# Mutating a minibinder against a Bacilli N-acetyltransferase domain protein

The target is an N-acetyltransferase domain-containing protein from Bacilli, and the sequence used here may be a single domain of it.

Target sequence: MVRDEELVIRPIASRDLDRLWELMYKDEAPEFKKWDAPYFEHRAQTYEVYCQNAGEHVGRDDMWVIEVDGTVYGTVSFYYEDAGQNWLEVGIILHQADRWNRGIGTRALKLWVGHLFQTLPTVRVGLTTWSGNERMMKVAEKIGMRLEGRIRQVRVVDDVRYDSIRMGLLREEWMTESAKSR

Starting binder, a 93-residue minibinder: SEARRRLRALIRRARKAVKEPEKMAKEFRAAKKELKRIEREHPEEFAELRKSGFAETLESVLEQAERAGGMASGSMMEFLQRHFNRLEAELAR

Modelled complex:
């Protein structure tokens, strides 16, 4: 568990599973999907189908909940682009758009990256987004990530072409900035 | 070869499952089991796949796909699709 005032990131617990279904899988077109890779289809799951495997998410080290004042609003996650090279990519989904406007996304991602650098041997963390998600690009920049790649016009959303965006942050950069803030 | 044919079918089914979040955990668990069966039944050909790094890559991708179980972020979905496409193309060569 990692905390910043009212904001907590922590492993998924059994009590979170119904809330996560409501946020991510109850609706066919949840609001977060407008920003989270909308060029891939999202599918709702009935509660019964969801429950068949939902318990397997409890206690994962690679996906945690974002909790604000005791209520879950999203998730942070990582995956290995190449596990043999300890190449991590991070992700964040934050439901209810007003949480983005209050800086919750930036603060949650910052807690997550700090946690990963403290607990894993990675020398960097990466983030993949798209040029239509300017908020995510700004969030990545605010936590110290740099643009590392822009693959032009490979994504189509509502018949408009956008770029794939690759951002990254080195451990050394993170540690230097963290030392200044002490 | 028979091992390559089974692997190609495994990867093709896994690619389809990426688009079906409700089935991901079940399909990738099945894919992991089939991969183990292929290794057991075709050990010499599979040894070449381990030497090349193909087997380790496929195992890592399937493990992460199963853990995600339909709760993958958009970037995780991109990762899965990219790697299954790449692995399938490697088998065609």
């Amino acid at each position: 568990m990692v905390r910043d005032e009212e904001l907590v990131i922590r492993p998924i617990a059994s009590r979170d599973l119904d809330r996560l279904w409501e946020l991510m899988y109850k609706d066919e077109a949840p609001e977060f999907k407008k920003w989270d890779a909308p060029y891939f289809e999202h599918r709702a799951q009935t509660y019964e189908v969801y429950c068949q495997n939902a318990g397997e998410h409890v206690g994962r080290d690679d996906m945690w909940v974002i909790e604000v004042d005791g209520t879950v609003y999203g998730t942070v996650s990582f995956y290995y682009e190449d596990a043999g090279q300890n190449w991590l990519e991070v992700g964040i989904i934050l439901h209810q758009a007003d949480r983005w406007n209050r800086g919750i996304g930036t603060r949650a991602l910052k807690l997550w990256v700090g946690h990963l650098f403290q607990t894993l041997p990675t020398v960097r963390v990466g983030l993949t987004t798209w040029s239509g998600n300017e908020r995510m690009m700004k969030v990545a920049e605010k936590i110290g990530m740099r643009l590392e790649g822009r693959i032009r016009q490979v994504r189509v959303v509502d018949d408009v072409r956008y770029d794939s965006i690759r951002m990254g942050l080195l451990r050394e950069e993170w540690m230097t900035e963290s030392a200044k803030s002490r | 070869s028979e091992a390559r044919r089974r692997l190609r079918a495994l990867i093709r089914r896994a690619r389809k499952a990426v688009k079906e979040p409700e089935k991901m955990a079940k399909e990738f668990r099945a894919a992991k089991k089939e991969l183990k069966r292929i290794e057991r039944e075709h050990p010499e050909e599979f040894a070449e796949l381990r030497k090349s790094g193909f087997a380790e890559t496929l195992e890592s991708v399937l493990e992460q796909a199963e853990r995600a179980g339909g709760m993958a972020s958009g970037s995780m979905m991109e990762f899965l699709q990219r790697h299954f496409n790449r692995l399938e193309a490697e088998l065609a060569r």

The site on the target includes a largely hydrophobic cluster (L20, Y25, Y50, H57 and M63), a loop bearing the aromatic residues Y39 and F40, and a strand running through Y79, Y80 and E81. Charged target residues such as D36, R43, E56 and D62 lie among them. The binder meets this surface with helices 2, 4 and 5 and neighboring loops.

Every structure and outcome below is a model's prediction, and none has been checked by experiment. Each variant is built on the best design so far, called the baseline, and compared with it.

## Variant 1: K19F + E20P + G69E

The binder bearing K19F + E20P + G69E is predicted to engage the target less tightly than the starting design does. Binder K19 in helix 1 and E20 in the following loop originally only graze target R43. Now F19 rests against target F40 and P20 against R43, while E69, in the loop before helix 5, makes a backbone hydrogen bond to target H57.

Elsewhere, binder A25, M71 and F79 lose their packing against target N53, Y25 and Y80, respectively. The new contacts may therefore come at the expense of the existing fit. The mutations are discarded.

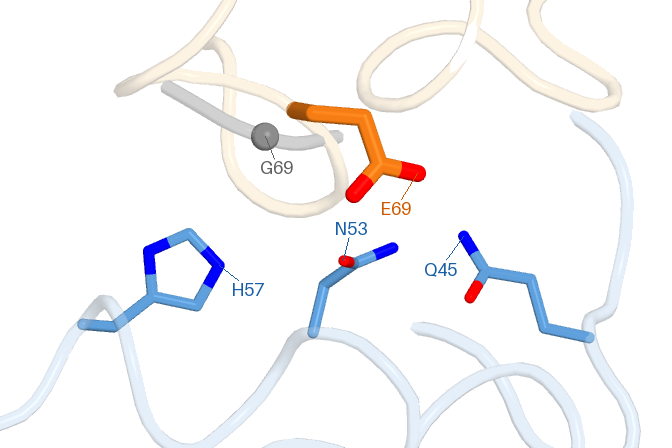
G69E is shown with the old side chain in gray, the new one in orange, and target Q45, N53 and H57 in blue. Dashes in these pictures mark polar contacts in a single prediction; the description keeps to bonds found in a majority of the models.

## Variant 2: E20Q

Introduced into this binder, E20Q is a neutral change for predicted binding. The loop glutamate only skims target R43, and glutamine finds no lasting partner, which suggests that this negative charge contributes little. The starting design remains the baseline.

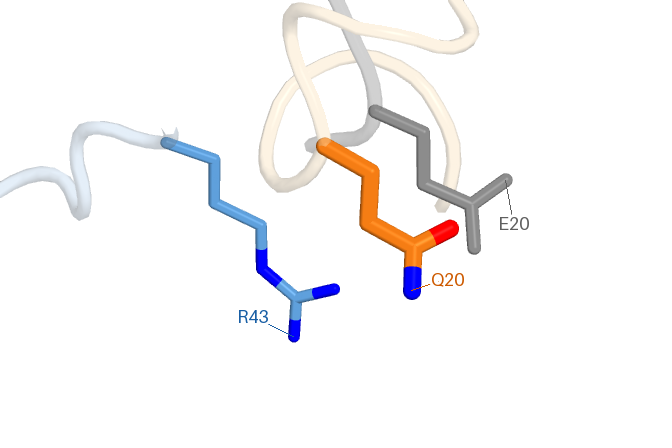
E20Q is shown with target R43.

## Variant 3: A25Q + G69Q + E78Y

Computationally, the binder carrying A25Q + G69Q + E78Y binds comparably to the baseline. In helix 2, Q25 keeps alanine's contact with target N53 and adds hydrogen bonds to N53 and E56. Binder Q69 stays at the fringe of the interface.

In helix 5, Y78 lies against target Y39, F40 and R155 as glutamate does, but it loses the hydrogen bond to Y39 and trades the salt bridge with R155 for a hydrogen bond. Gains and losses may cancel, and nothing is carried forward.

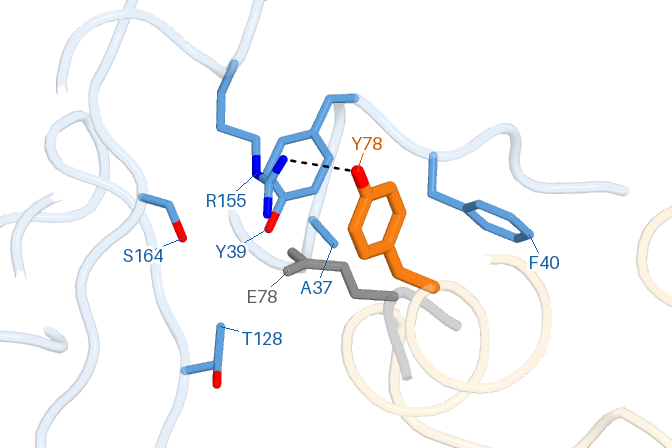
E78Y is shown among target residues including Y39, F40 and R155.

## Variant 4: Q64R + M71F + F79H

With Q64R + M71F + F79H, the binder is expected to hold the target less tightly than the baseline does. In helix 4, R64 retains glutamine's hydrogen bond to the backbone of target Y80 but not its packing. In helix 5, H79 also gives up packing against Y80, forming hydrogen bonds to its backbone and to target E81.

In the loop, F71 occupies the same hydrophobic cluster as methionine and reaches target I12, but loses a backbone hydrogen bond to target Y25. Looser packing around Y80 is one possible cause, though no mutation is isolated. The baseline stands.

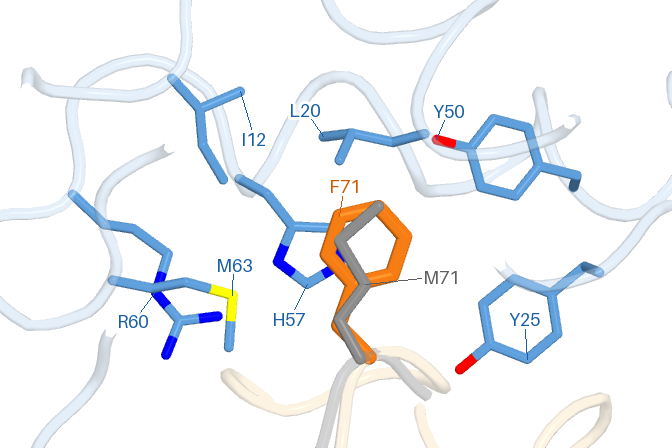
M71F is shown with target I12, L20, Y25, Y50, H57, R60 and M63.

## Variant 5: K19R + A25L + S75Q

Introduced together, K19R + A25L + S75Q improve predicted binding. Where lysine scarcely reaches the target from helix 1, R19 forms a salt bridge with target E41 and a backbone hydrogen bond to R43. In helix 2, the larger L25 extends alanine's contact with target N53 to E56. In helix 5, Q75 leaves serine's contacts with target Y79 and settles against T128.

The binder's loop also gains backbone hydrogen bonds from M71 to target R60 and from A72 to target Y25, and S73 meets target I93. Some contacts go, including the salt bridge from binder E22 to target R43. Longer side chains plausibly bridge gaps at the interface, but the credit belongs to the set. This variant becomes the baseline.

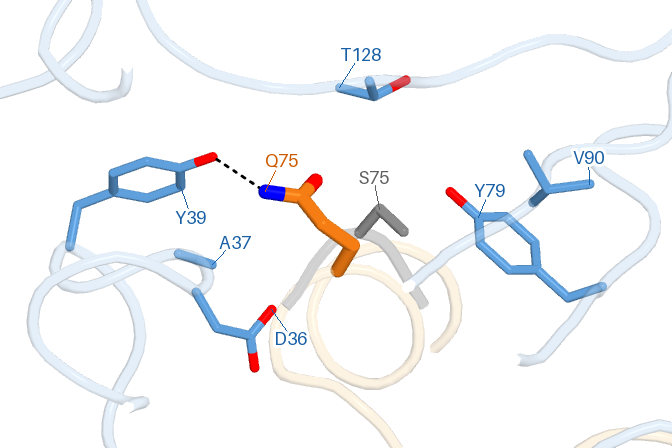
S75Q is shown among target residues including D36, Y39, Y79 and T128.

## Variant 6: M76L

In the model, the binder carrying M76L binds unfavorably compared with the new baseline. Both side chains contact target Y79 from helix 5, but with leucine, binder M71 loses its hydrogen bond to target R60 and S73 parts from target I93. Leucine's branched aliphatic shape may unsettle the adjacent loop. The mutation is not kept.

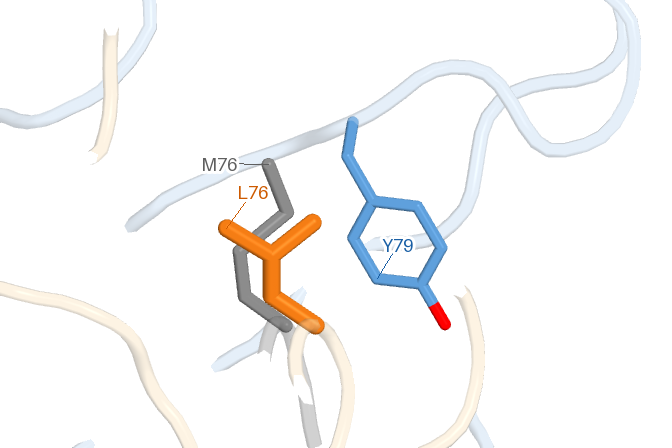
M76L is shown beside target Y79.

## Variant 7: P21Q

The binder bearing P21Q is predicted to engage the target less tightly than the baseline does. Proline, in the loop before helix 2, nestles against target R43 and Q45. Glutamine replaces that packing with a hydrogen bond to the backbone of target E41, and binder residues 71 to 73 also lose contacts.

Proline restricts backbone motion, so it may help position the binder as well as supply a contact surface. P21 stays.

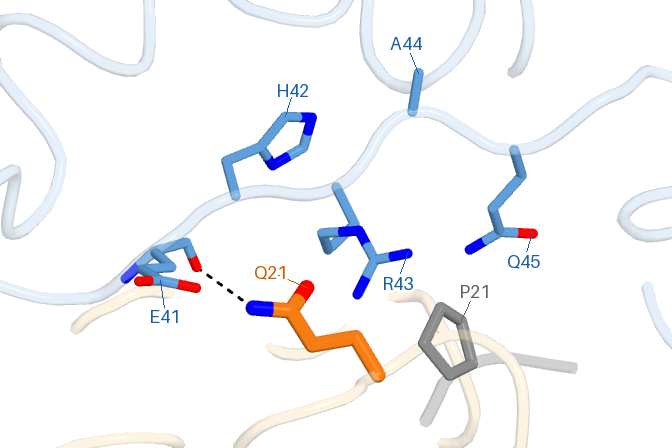
P21Q is shown with target E41 through Q45.

## Variant 8: Q64L + A72F + Q75I

Introduced into this binder, Q64L + A72F + Q75I is a large setback for predicted binding. L64 in helix 4 cannot make glutamine's side-chain hydrogen bond, and it moves from target Y80 to Y79. In the loop, F72 keeps the backbone hydrogen bond to target Y25 but gains no steady contact for its ring.

In helix 5, I75 still meets target T128, adding contact with Y79 and a backbone hydrogen bond to D36. Meanwhile, binder F79 separates from target Y80, and binder E56 approaches the similarly negative target D82. The extra hydrophobic bulk apparently fails to offset these changes, and the set is dropped.

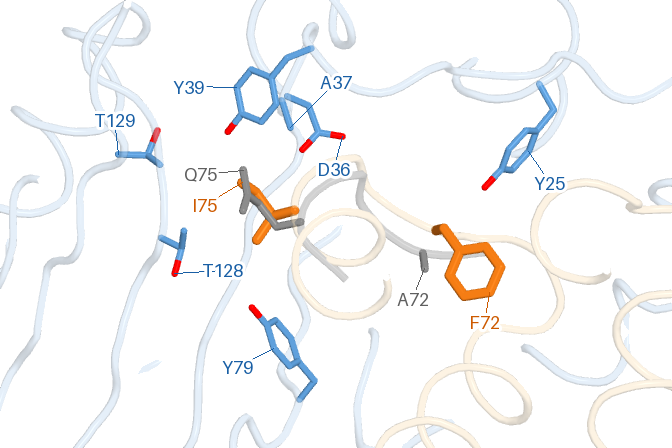
Q75I and A72F are shown with target residues including Y25, D36, Y79 and T128.

## Variant 9: Q64R + G74P + H83Q

Computationally, the binder carrying Q64R + G74P + H83Q binds far less favorably than the baseline. This time R64 preserves glutamine's contacts with target Y80. At the start of helix 5, G74 makes a backbone hydrogen bond to target D36 that P74 lacks, possibly because proline has no amide hydrogen to donate.

Further along that helix, Q83 loses histidine's hydrogen bonds to target E81. Either loss could matter, and their effects cannot be separated here. The baseline is unchanged.

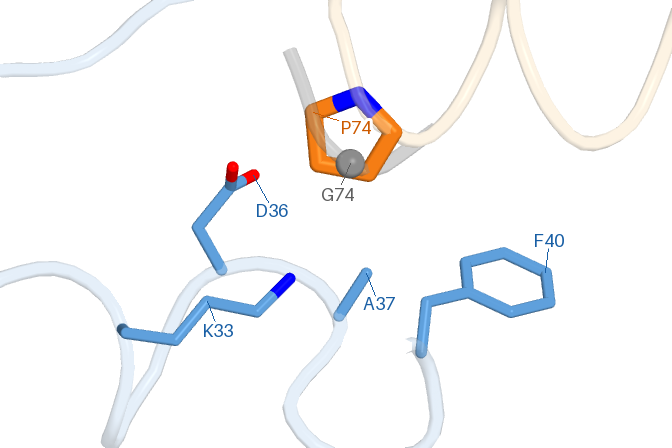
G74P is shown with target K33, D36, A37 and F40.

## Variant 10: M76Y

The binder bearing M76Y is modelled to engage the target about as tightly as the baseline does. Tyrosine leans on target Y79 just as methionine does, and the other contacts hold. This helix 5 position seems to have room for a ring without profiting from it. The mutation is not adopted.

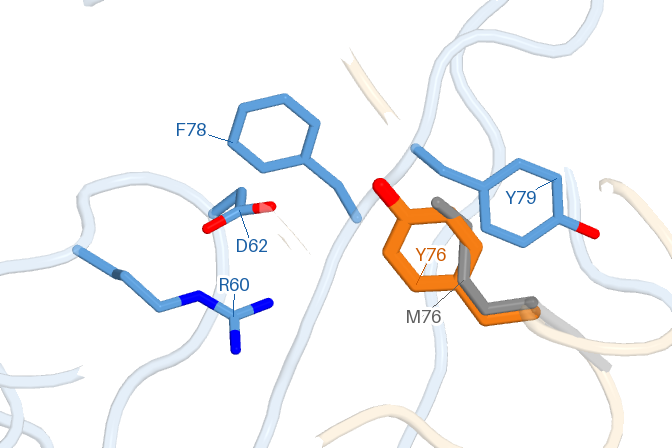
M76Y is shown with target R60, D62, F78 and Y79.

## Variant 11: V18E + E22W + R67H

Together, V18E + E22W + R67H are a major setback for computed binding. Position 18 in helix 1 only brushes target F40 with either side chain. In the following loop, W22 exchanges glutamate's contact with target V49 for E41 and R43. In helix 4, the shorter, mostly neutral H67 loses arginine's salt bridge to target D62 and contacts R60.

The whole binder shifts, taking P21 away from target R43 and Q45, and L25 away from target N53. This displacement may matter more than any single lost contact. None of the mutations is kept.

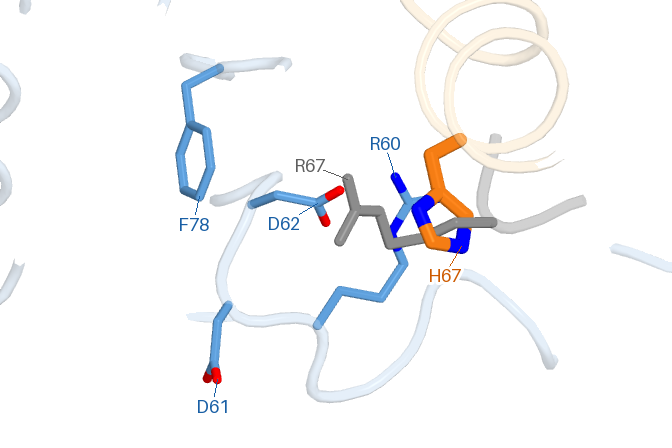
R67H is shown with target R60, D61, D62 and F78.

## Variant 12: R29L

In the model, the binder carrying R29L binds unfavorably compared with the baseline. R29 reaches from helix 2 to form a salt bridge with target E56, whereas the shorter, uncharged leucine makes no persistent contact. Although other contacts rearrange too, losing the charge pair is the simplest explanation. R29 is retained.

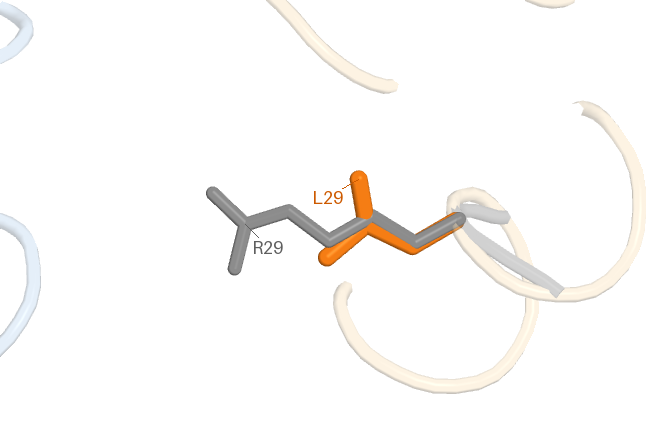
R29L is shown with the old binder laid onto the new pose and no target residue close enough to draw.

## Variant 13: Q75E + M77Q + R82K

The binder bearing Q75E + M77Q + R82K, all in helix 5, is expected to engage the target less tightly than the baseline does. E75 still touches target T128 but puts a negative charge near target D36. Q77 loses methionine's hydrophobic contact with target F40.

K82 keeps the salt bridge to target E81 while avoiding arginine's closeness to the positive target R166. Repulsion at position 75 and lost packing at 77 are thus plausible, unproven causes. The set is discarded.

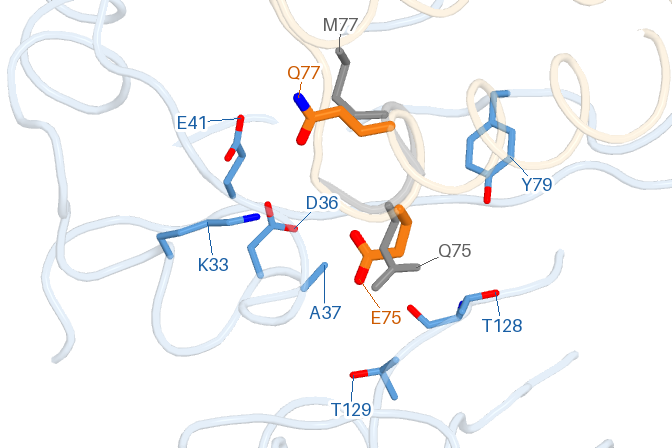
Q75E and M77Q are shown with target residues including K33, D36, E41 and T128.

## Variant 14: M76Q

Introduced into this binder, M76Q is an improvement for predicted binding. Glutamine maintains methionine's contact with target Y79. Its helix 5 neighbor Q75 gains a backbone hydrogen bond to target D36, while binder R67 loses its salt bridge with target D62.

Since leucine fares worse here and tyrosine is neutral, a flexible, unbranched chain with a polar tip may best seat the start of the helix. The direct contact alone does not explain the gain. This variant becomes the baseline.

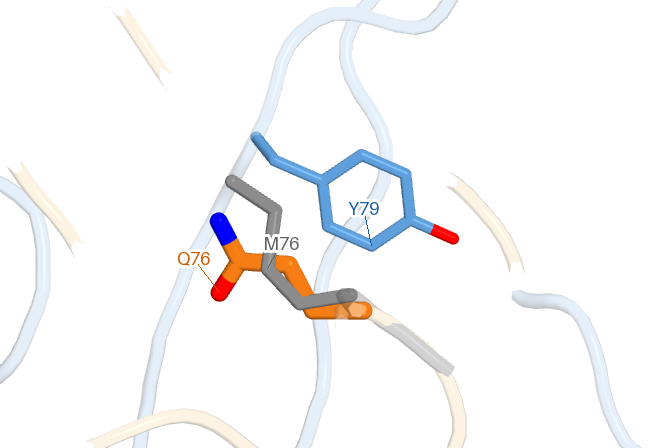
M76Q is shown beside target Y79.

## Variant 15: Q64I + M71F + F79N

Computationally, the binder carrying Q64I + M71F + F79N binds much less favorably than the baseline. I64 in helix 4 loses glutamine's hydrogen bond and close contact with target Y80. In helix 5, the small N79 reaches only target Y79, where phenylalanine spans Y79, Y80 and E81.

Loop residue F71 keeps methionine's contacts and again adds target I12. A weakened hold on the target strand is a likely explanation, though the mutations are not tested separately. They are not carried forward.

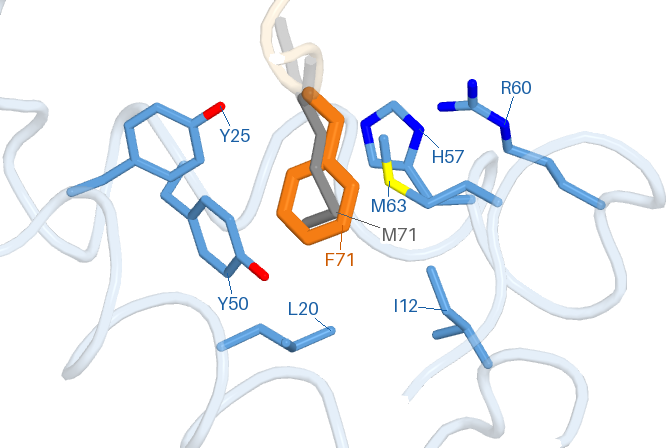
M71F is shown amid target I12, L20, Y25, Y50, H57, R60 and M63.

## The resulting design: K19R + A25L + S75Q + M76Q

The best design overall is variant 14, which is predicted to bind far better than the starting binder and has a confidently modelled interface.

Final sequence: SEARRRLRALIRRARKAVREPEKMLKEFRAAKKELKRIEREHPEEFAELRKSGFAETLESVLEQAERAGGMASGQQMEFLQRHFNRLEAELAR

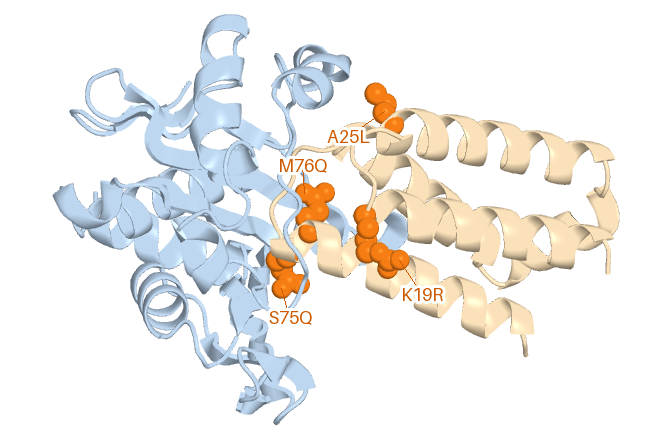
The final complex is shown with the target in pale blue, the binder in pale orange, and the side chains that differ from the start as orange spheres.

## What this target wants from a binder

The predictions favor a binder loop that places M71 in the target's hydrophobic cluster while the surrounding backbone forms hydrogen bonds to target Y25, Q45, H57 and R60. Phenylalanine at 71 appears only in unfavorable combinations, so its own effect is unknown.

At the target strand, the favored design uses binder Q64 to hydrogen-bond to the Y80 backbone, an aromatic F79 for broad packing, and R82 and H83 to pair with target E81. Binder M77, E78 and Q81 cover target F40. At the start of helix 5, the model favors glycine at 74 followed by neutral, polar glutamines, of which only Q76 has an individually demonstrated gain in predicted binding.

Elsewhere on the binder, single mutations support keeping proline at 21 and a positive side chain at 29, opposite target E56. R19 and L25 are favored as a set with Q75, and R67 faces the acidic target residues D61 and D62.

The predictions argue against leucine at 76, and against combinations that loosen the hold on target Y80, put an acid near target D36, or include proline at 74 or histidine at 67. Added bulk and new contacts do not reliably help, so each should be weighed against what the rest of the interface loses.